# Side-chain changes in a minibinder for an Lrp/AsnC family regulator

The target is an Lrp/AsnC family transcriptional regulator from Flavobacteriaceae.

Target sequence: MRPYFITLKEHTRKIGNQFVRDILSLNEVIECYNISGDYDFLLKVLVKDMKAYQNFVLNHLGELKNIGSAHSTFVMGEIKNTYMVPI

Starting binder sequence: HPLTPAEAERERLRRLRRLARRLLELFREYLARVDDPDASVTAEIAPSGRVITIRLRLRGRSYTFTFQNNPNGEPWPDDAPIHVTVAVKLN

Here is the predicted structure of the unmutated complex.
């Protein structure tokens, strides 16, 4: 039996890998990054309108396992095209 | 007839409130179709008057929708594509 610390770390990696596989199947997602800080992943999503975004979050992203919370920021206009630092 | 700065600020805030109401009604329309008695949605405008935050609680999950970089308080374009950044926290 593996030590609890090692087992917990492996479990976290499996959840993250499954999340990435699930996300890559969603056509609305055009970029996906693993990030540090208060969140685990950053997605760039392209939708035609707010109703399509609601549908994506609640019916596609919301069907994924192990999501605790999601925070969306809508880019209303481009001031500077800078991404978070990729890993 | 150009608006004074004060008139322009009032019109910007009026447009922002309209956008927040439209967004809130969209999520309320969805919530009316789901069976979750603990579901809730709220909308607020930050003190700066530049950020709309919509908080949604649904099926034990929290969603925050933040509208930033809206320099003129313009209504959301009905037919324009939307770029969204979504930060996700896993359990």
């Amino acid at each position: 039996m593996r030590p609890y610390f090692i087992t917990l770390k492996e479990h976290t990696r499996k959840i993250g890998n499954q999340f990435v596989r699930d996300i890559l199947s969603l056509n609305e997602v055009i970029e996906c990054y693993n990030i540090s800080g208060d969140y685990d992943f950053l997605l760039k999503v392209l939708v035609k309108d707010m109703k399509a975004y609601q549908n994506f979050v609640l019916n596609h992203l919301g069907e994924l396992k192990n999501i605790g919370s999601a925070h969306s920021t809508f880019v209303m206009g481009e001031i500077k095209n800078t991404y978070m630092v990729p890993i | 007839h150009p608006l004074t700065p004060a008139e322009a600020e009032r019109e910007r805030l009026r447009r922002l409130r309209r956008l927040a109401r439209r967004l809130l009604e969209l999520f309320r329309e969805y919530l009316a179709r789901v069976d979750d008695p603990d579901a809730s949605v709220t909308a607020e405008i930050a003190p700066s008057g530049r950020v709309i935050t919509i908080r949604l609680r649904l099926r034990g999950r929290s969603y925050t929708f933040t509208f930033q970089n809206n320099p003129n308080g313009e209504p959301w374009p009905d037919d324009a594509p939307i770029h969204v950044t979504v930060a996700v926290k896993l359990n």

All structures and outcomes here are computed predictions, and none has been checked by experiment.

1. The first candidate, Q68W, ranks level with the starting binder, which remains the baseline. Q68 sits in the binder's third strand and rests against target T73. Tryptophan only grazes target S72, T73 and F74, while binder V84 picks up a contact with S72. The large ring seems to find no pocket in which to bury itself.

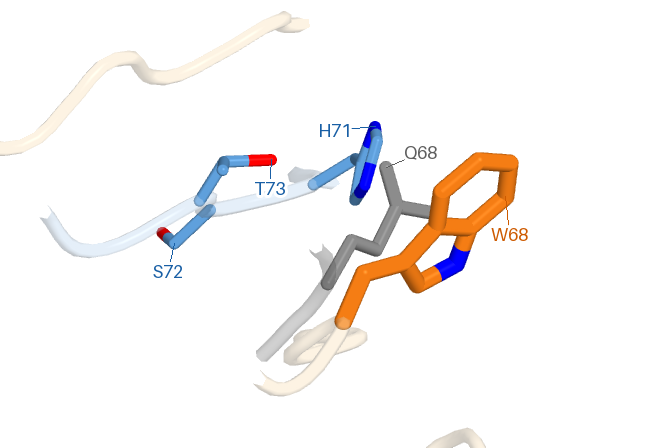
Q68W near target H71, S72 and T73, with the old binder overlaid on the new pose, the old side chain gray, the new one orange and target residues blue. Here and below, any dashes link polar atoms that lie close in one sampled model; some don't hold up in repeat predictions, and the text doesn't count them.

2. The pair N69D/V84P is computed to be favorable and becomes the baseline. In the third strand, D69 settles against target M76, which asparagine only brushed. In a binder loop, P84 keeps valine's backbone hydrogen bond to target V45 and its contacts with Y53 and F74, and adds packing against V45. Proline may stiffen the loop in a useful shape, but the two mutations arrive together, so neither can claim the gain.

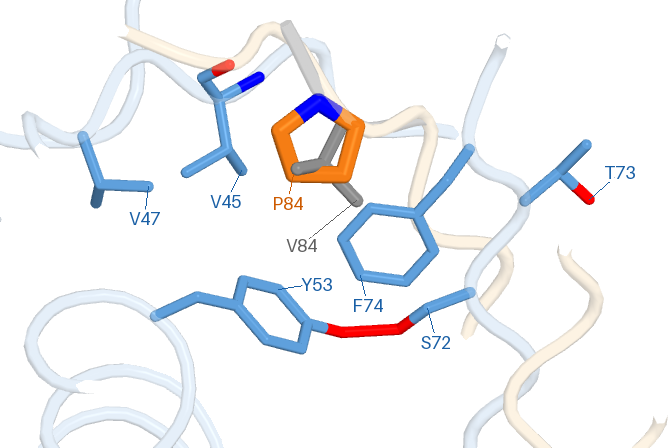
V84P among target V45, Y53 and F74.

3. With F67Y, the design ranks lower. Either ring at this third-strand position lies against target M50, F74 and M76, but the neighboring binder Q68 loses its backbone hydrogen bond to M76. Tyrosine's hydroxyl may be awkward to accommodate in this greasy patch, nudging the strand away from its partner.

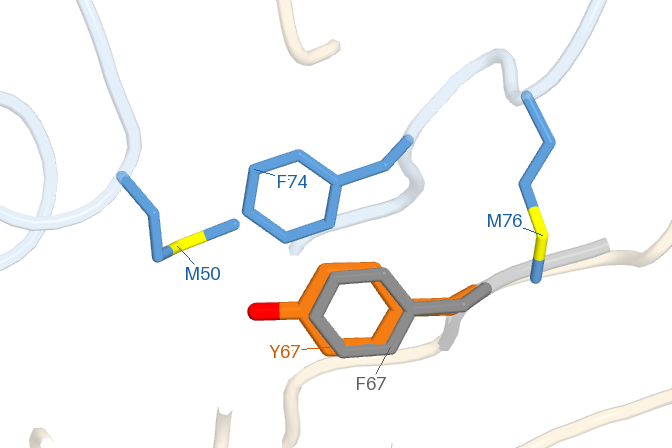
F67Y beside target M50, F74 and M76.

4. Q68I ranks higher and is carried forward. Glutamine and isoleucine make the same backbone hydrogen bonds to target F74 and M76, so the contacts do not explain the difference. One plausible reason is that isoleucine, which branches right next to the backbone, favors an extended strand more than glutamine or the earlier tryptophan does.

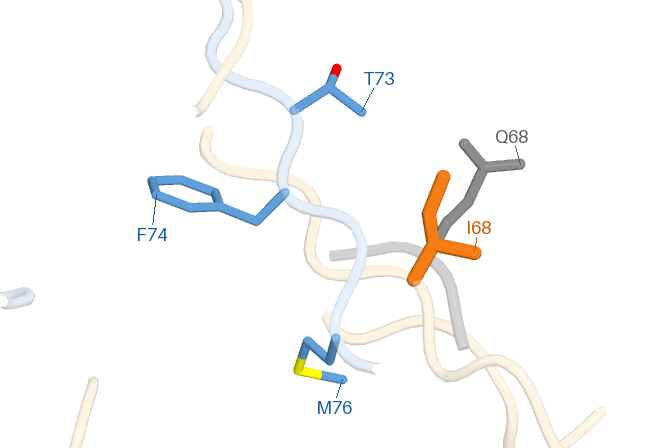
Q68I alongside target T73, F74 and M76.

5. In the binder's second strand, I52L leaves the ranking about the same and is not kept. Neither residue makes lasting contact with the target. Small shifts appear elsewhere: binder L16 reaches target M76, for example, while binder F27 leaves target M50. A conservative swap away from the interface appears to matter little.

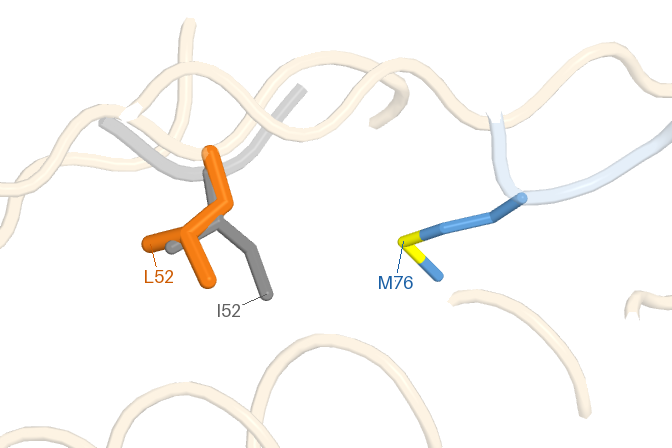
I52L shown with target M76.

6. D69P is computed to be unfavorable, so aspartate stays. D69 lies against target M76, whereas proline hardly reaches it. Proline also restricts the backbone and lacks an amide hydrogen, which may suit this end of the third strand poorly even though the loop accepts one at binder position 84.

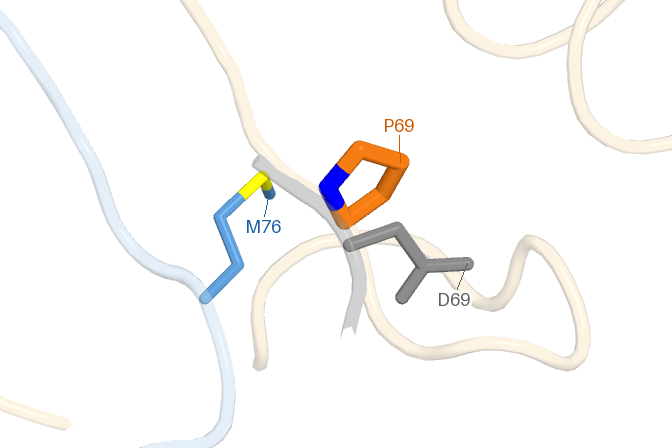
D69P next to target M76.

7. The candidate carrying V88Q ranks far lower. In the baseline, this fourth-strand valine nestles among target F19, L43 and I67 while its backbone hydrogen-bonds to D40 and F41. With glutamine, the binder cannot be placed reliably, so its new contacts are unknown. The likely problem is a polar amide at a hydrophobic site, where it would give up water and get little in return.

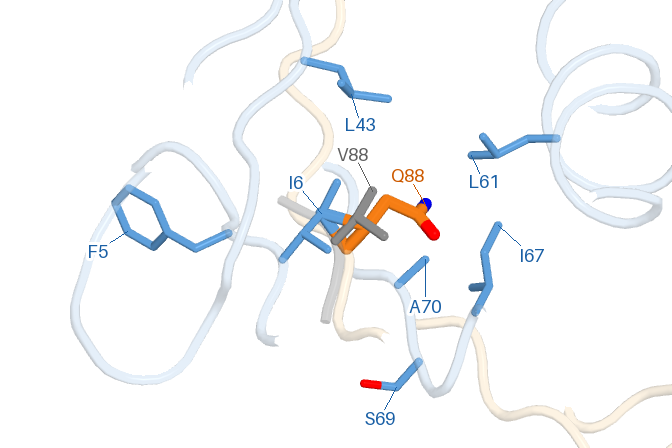
V88Q shown with target residues including L43, L61 and I67.

8. E74S is computed to be neutral, and the baseline stands. The glutamate, in a binder loop, only skims target M76, G77 and E78, and serine keeps just a faint touch on M76. This side chain probably contributes too little for its length or charge to count.

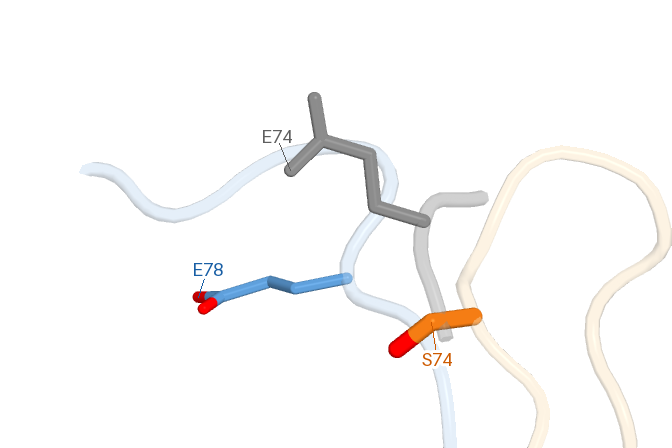
E74S near target E78.

9. Changing the loop proline, P84F, is computed to be strongly unfavorable. Phenylalanine retains the contacts with target V45, Y53 and F74 and reaches on to V47, F56 and V57. Elsewhere, binder F67 gains target Y53, but binder F27, F65 and T85 lose their packing on target M50, F74 and L42, respectively. The ring may act as a wedge where valine and proline fit, gaining contacts at the expense of the wider interface.

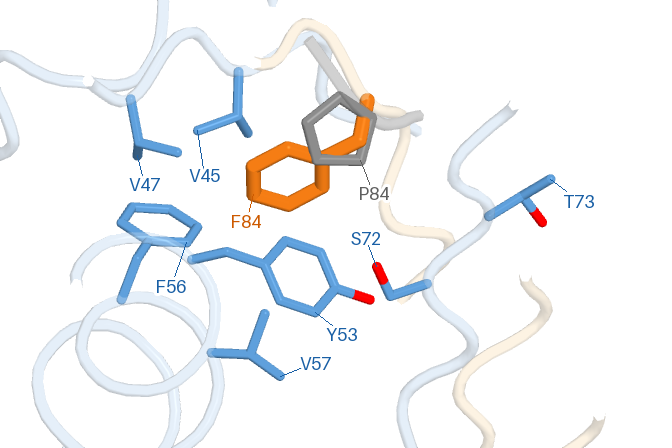
P84F among target V45, V47, Y53, F56 and V57.

10. S62T makes no real difference to the ranking and is set aside. Both residues tie the third strand to target G68 and A70 through backbone hydrogen bonds. Those bonds do not involve the side chain, which is presumably why an extra methyl group goes unnoticed.

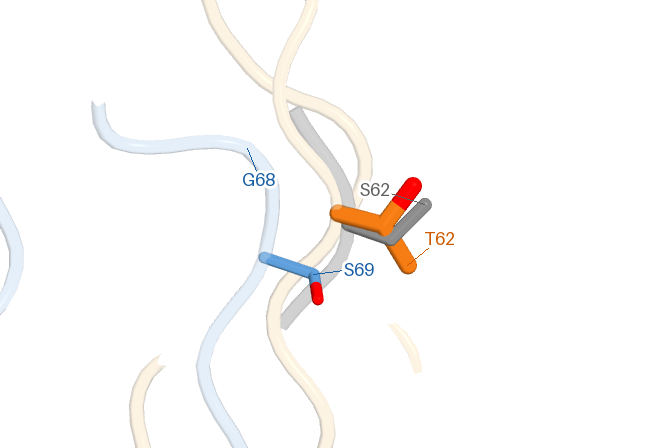
S62T beside target G68 and S69.

11. On the binder's first helix, L26Q ranks about even with the baseline, which is retained. Leucine's packing against target M50 and Q54 disappears, while a backbone hydrogen bond to Q54 survives. That packing seems dispensable, since glutamine is tolerated here as it is not at binder position 88.

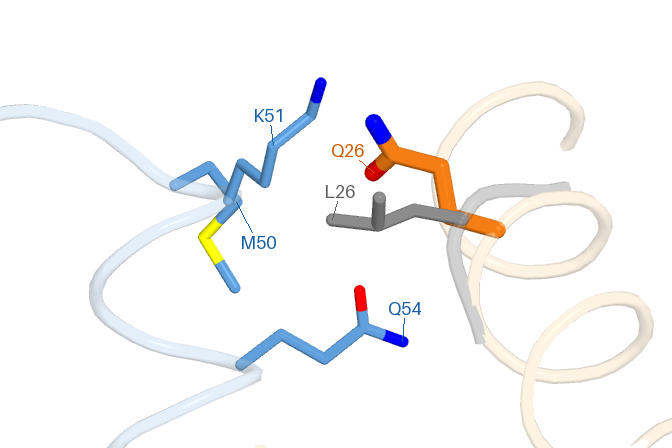
L26Q near target M50, K51 and Q54.

12. Together, E74K/L90F rank lower. K74 gains packing and a backbone hydrogen bond with target E78. In the fourth strand, F90 stays against target I15, F19 and F41, adds packing on G16 and D40, and loses I67. Its binder neighbors K89 and N91 also stop packing on target D40 and N66. The ring may crowd the end of the strand, although the pair does not show which mutation is responsible.

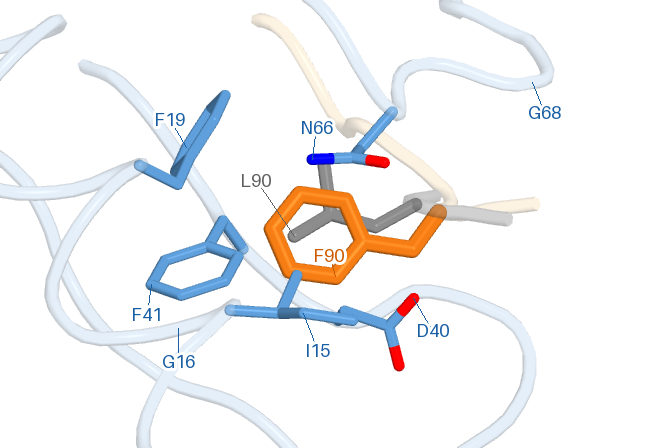
L90F among target I15, G16, F19, D40 and F41.

13. W76E ranks far higher and joins the baseline. The loop tryptophan lay on target F74 and M76, whereas glutamate sits against target E78 despite their like charges. Binder R12, R15 and L16, all on the first helix, now close onto target M76, while binder F27 and Y30 give up some contacts. Since the new charge pairing should be repulsive, the benefit more likely comes from removing a bulky ring that stood between the helix and M76.

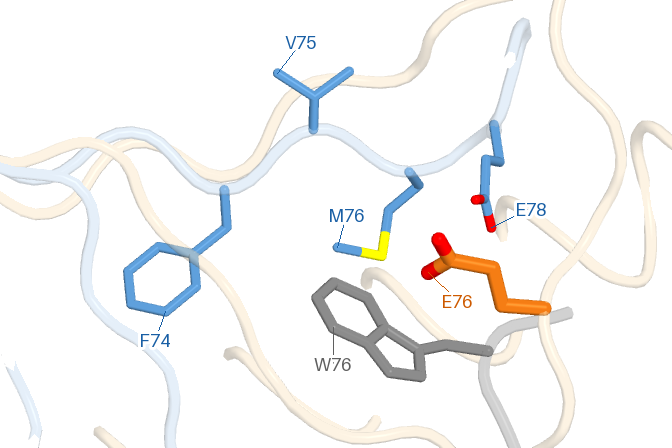
W76E near target F74, V75, M76 and E78.

14. The ranking holds steady with E74R/T85V, and neither mutation is adopted. In the current baseline, binder E74 has a backbone hydrogen bond to target E78, which arginine preserves. In the fourth strand, valine matches threonine's shape, its contact with target L42 and its backbone bond to T73. Neither the charge at 74 nor the hydroxyl at 85 looks important, unless their effects cancel.

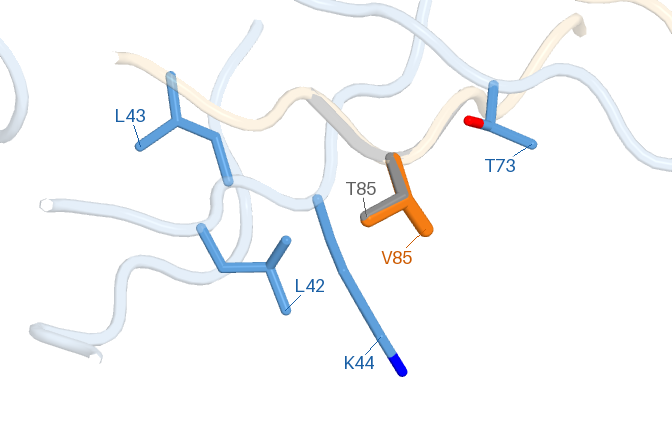
T85V beside target L42, K44 and T73.

15. Two loop mutations, N70I/I82Y, are computed to be highly unfavorable. Binder N70 hydrogen-bonds to the backbone of target M76 and G77, and isoleucine trades both bonds for packing on V75. Binder Y82 keeps the backbone bond to target V47 but stops packing on V47 and M50, and forms hydrogen bonds with the target's T82. Binder R12 and R15 also lose hold of target M76. Either mutation could be the cause, and the new contacts apparently fail to compensate.

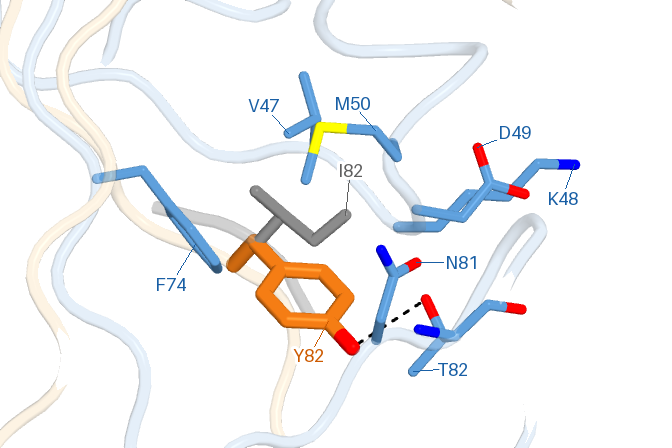
I82Y among target V47, D49, M50, F74 and T82.

16. For G73S/V88I, the computed effect is neutral and the baseline is unchanged. S73 brings a binder loop into firmer contact with target G77 and E78. I88 reproduces valine's packing on target F19, L43 and I67, along with its backbone bonds. Set beside V88Q, this suggests that the site accepts a slightly larger side chain provided it is hydrophobic.

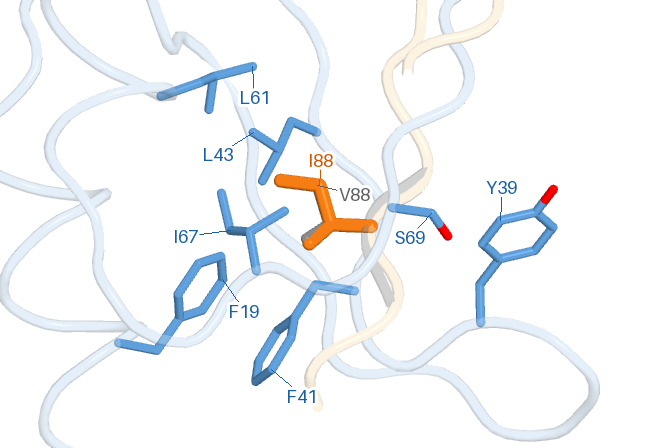
V88I among target F19, F41, L43 and I67.

17. F67L ranks alongside the baseline and is not carried forward. Leucine holds the third strand's contact with target F74 but no longer reaches M50. An aromatic ring thus seems optional here. That fits the idea that tyrosine's hydroxyl was the trouble in F67Y, although the two were compared with different baselines.

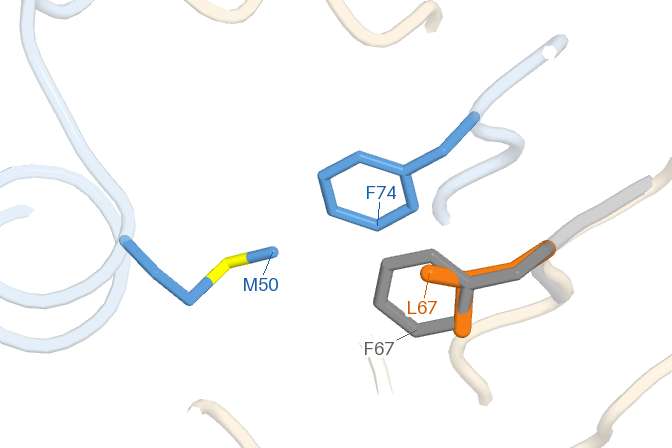
F67L beside target M50 and F74.

The best design overall is candidate 13, which carries Q68I/N69D/W76E/V84P. It ranks far higher than the starting binder, and its interface is predicted with confidence.

Final binder sequence: HPLTPAEAERERLRRLRRLARRLLELFREYLARVDDPDASVTAEIAPSGRVITIRLRLRGRSYTFTFIDNPNGEPEPDDAPIHPTVAVKLN

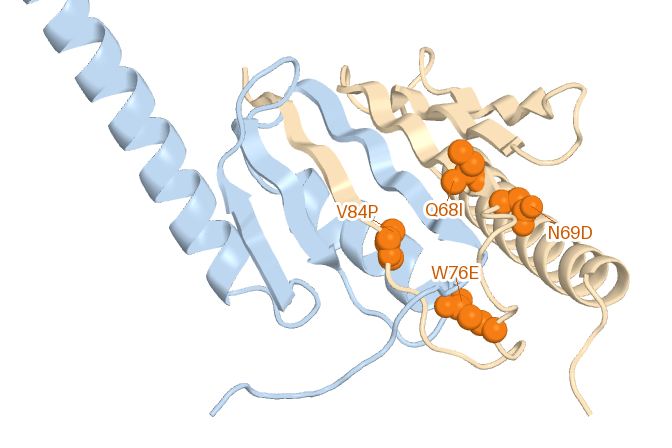
The whole final complex, with the target pale blue, the binder pale orange and the side chains that differ from the start as orange spheres.

The predictions favor a binder that pairs backbone to backbone with the target's strands. Binder residues 62 to 70 run along target A70 to M76, while residues 82 to 91 bond to target D40 to V47 on one side and N66 to T73 on the other. Isoleucine is preferred at binder position 68, probably for its strand-forming shape. The top-ranked design also has aspartate at 69, which was introduced together with proline at 84, and keeps a hydrogen-bonding asparagine at 70.

Along these segments, the favored nonpolar side chains are those that match the space available. On the binder, that means valine or isoleucine at 88, facing target F19, L43 and I67, a compact proline at 84, facing target V45, Y53 and F74, and phenylalanine or leucine at 67, facing target F74. At binder position 76, glutamate is strongly preferred to tryptophan, apparently because it lets the first helix cover target M76. Binder positions 26, 52, 62 and 74 each tolerate a single mutation with little effect.

The predictions argue against glutamine at binder position 88, a bulky ring at 84, tyrosine at 67 and proline at 69. Aromatic replacements for binder I82 and L90 are also suspect, though each was seen only in a pair. On this target, extra contacts at one position often fail to help when the surrounding packing and backbone bonds give way.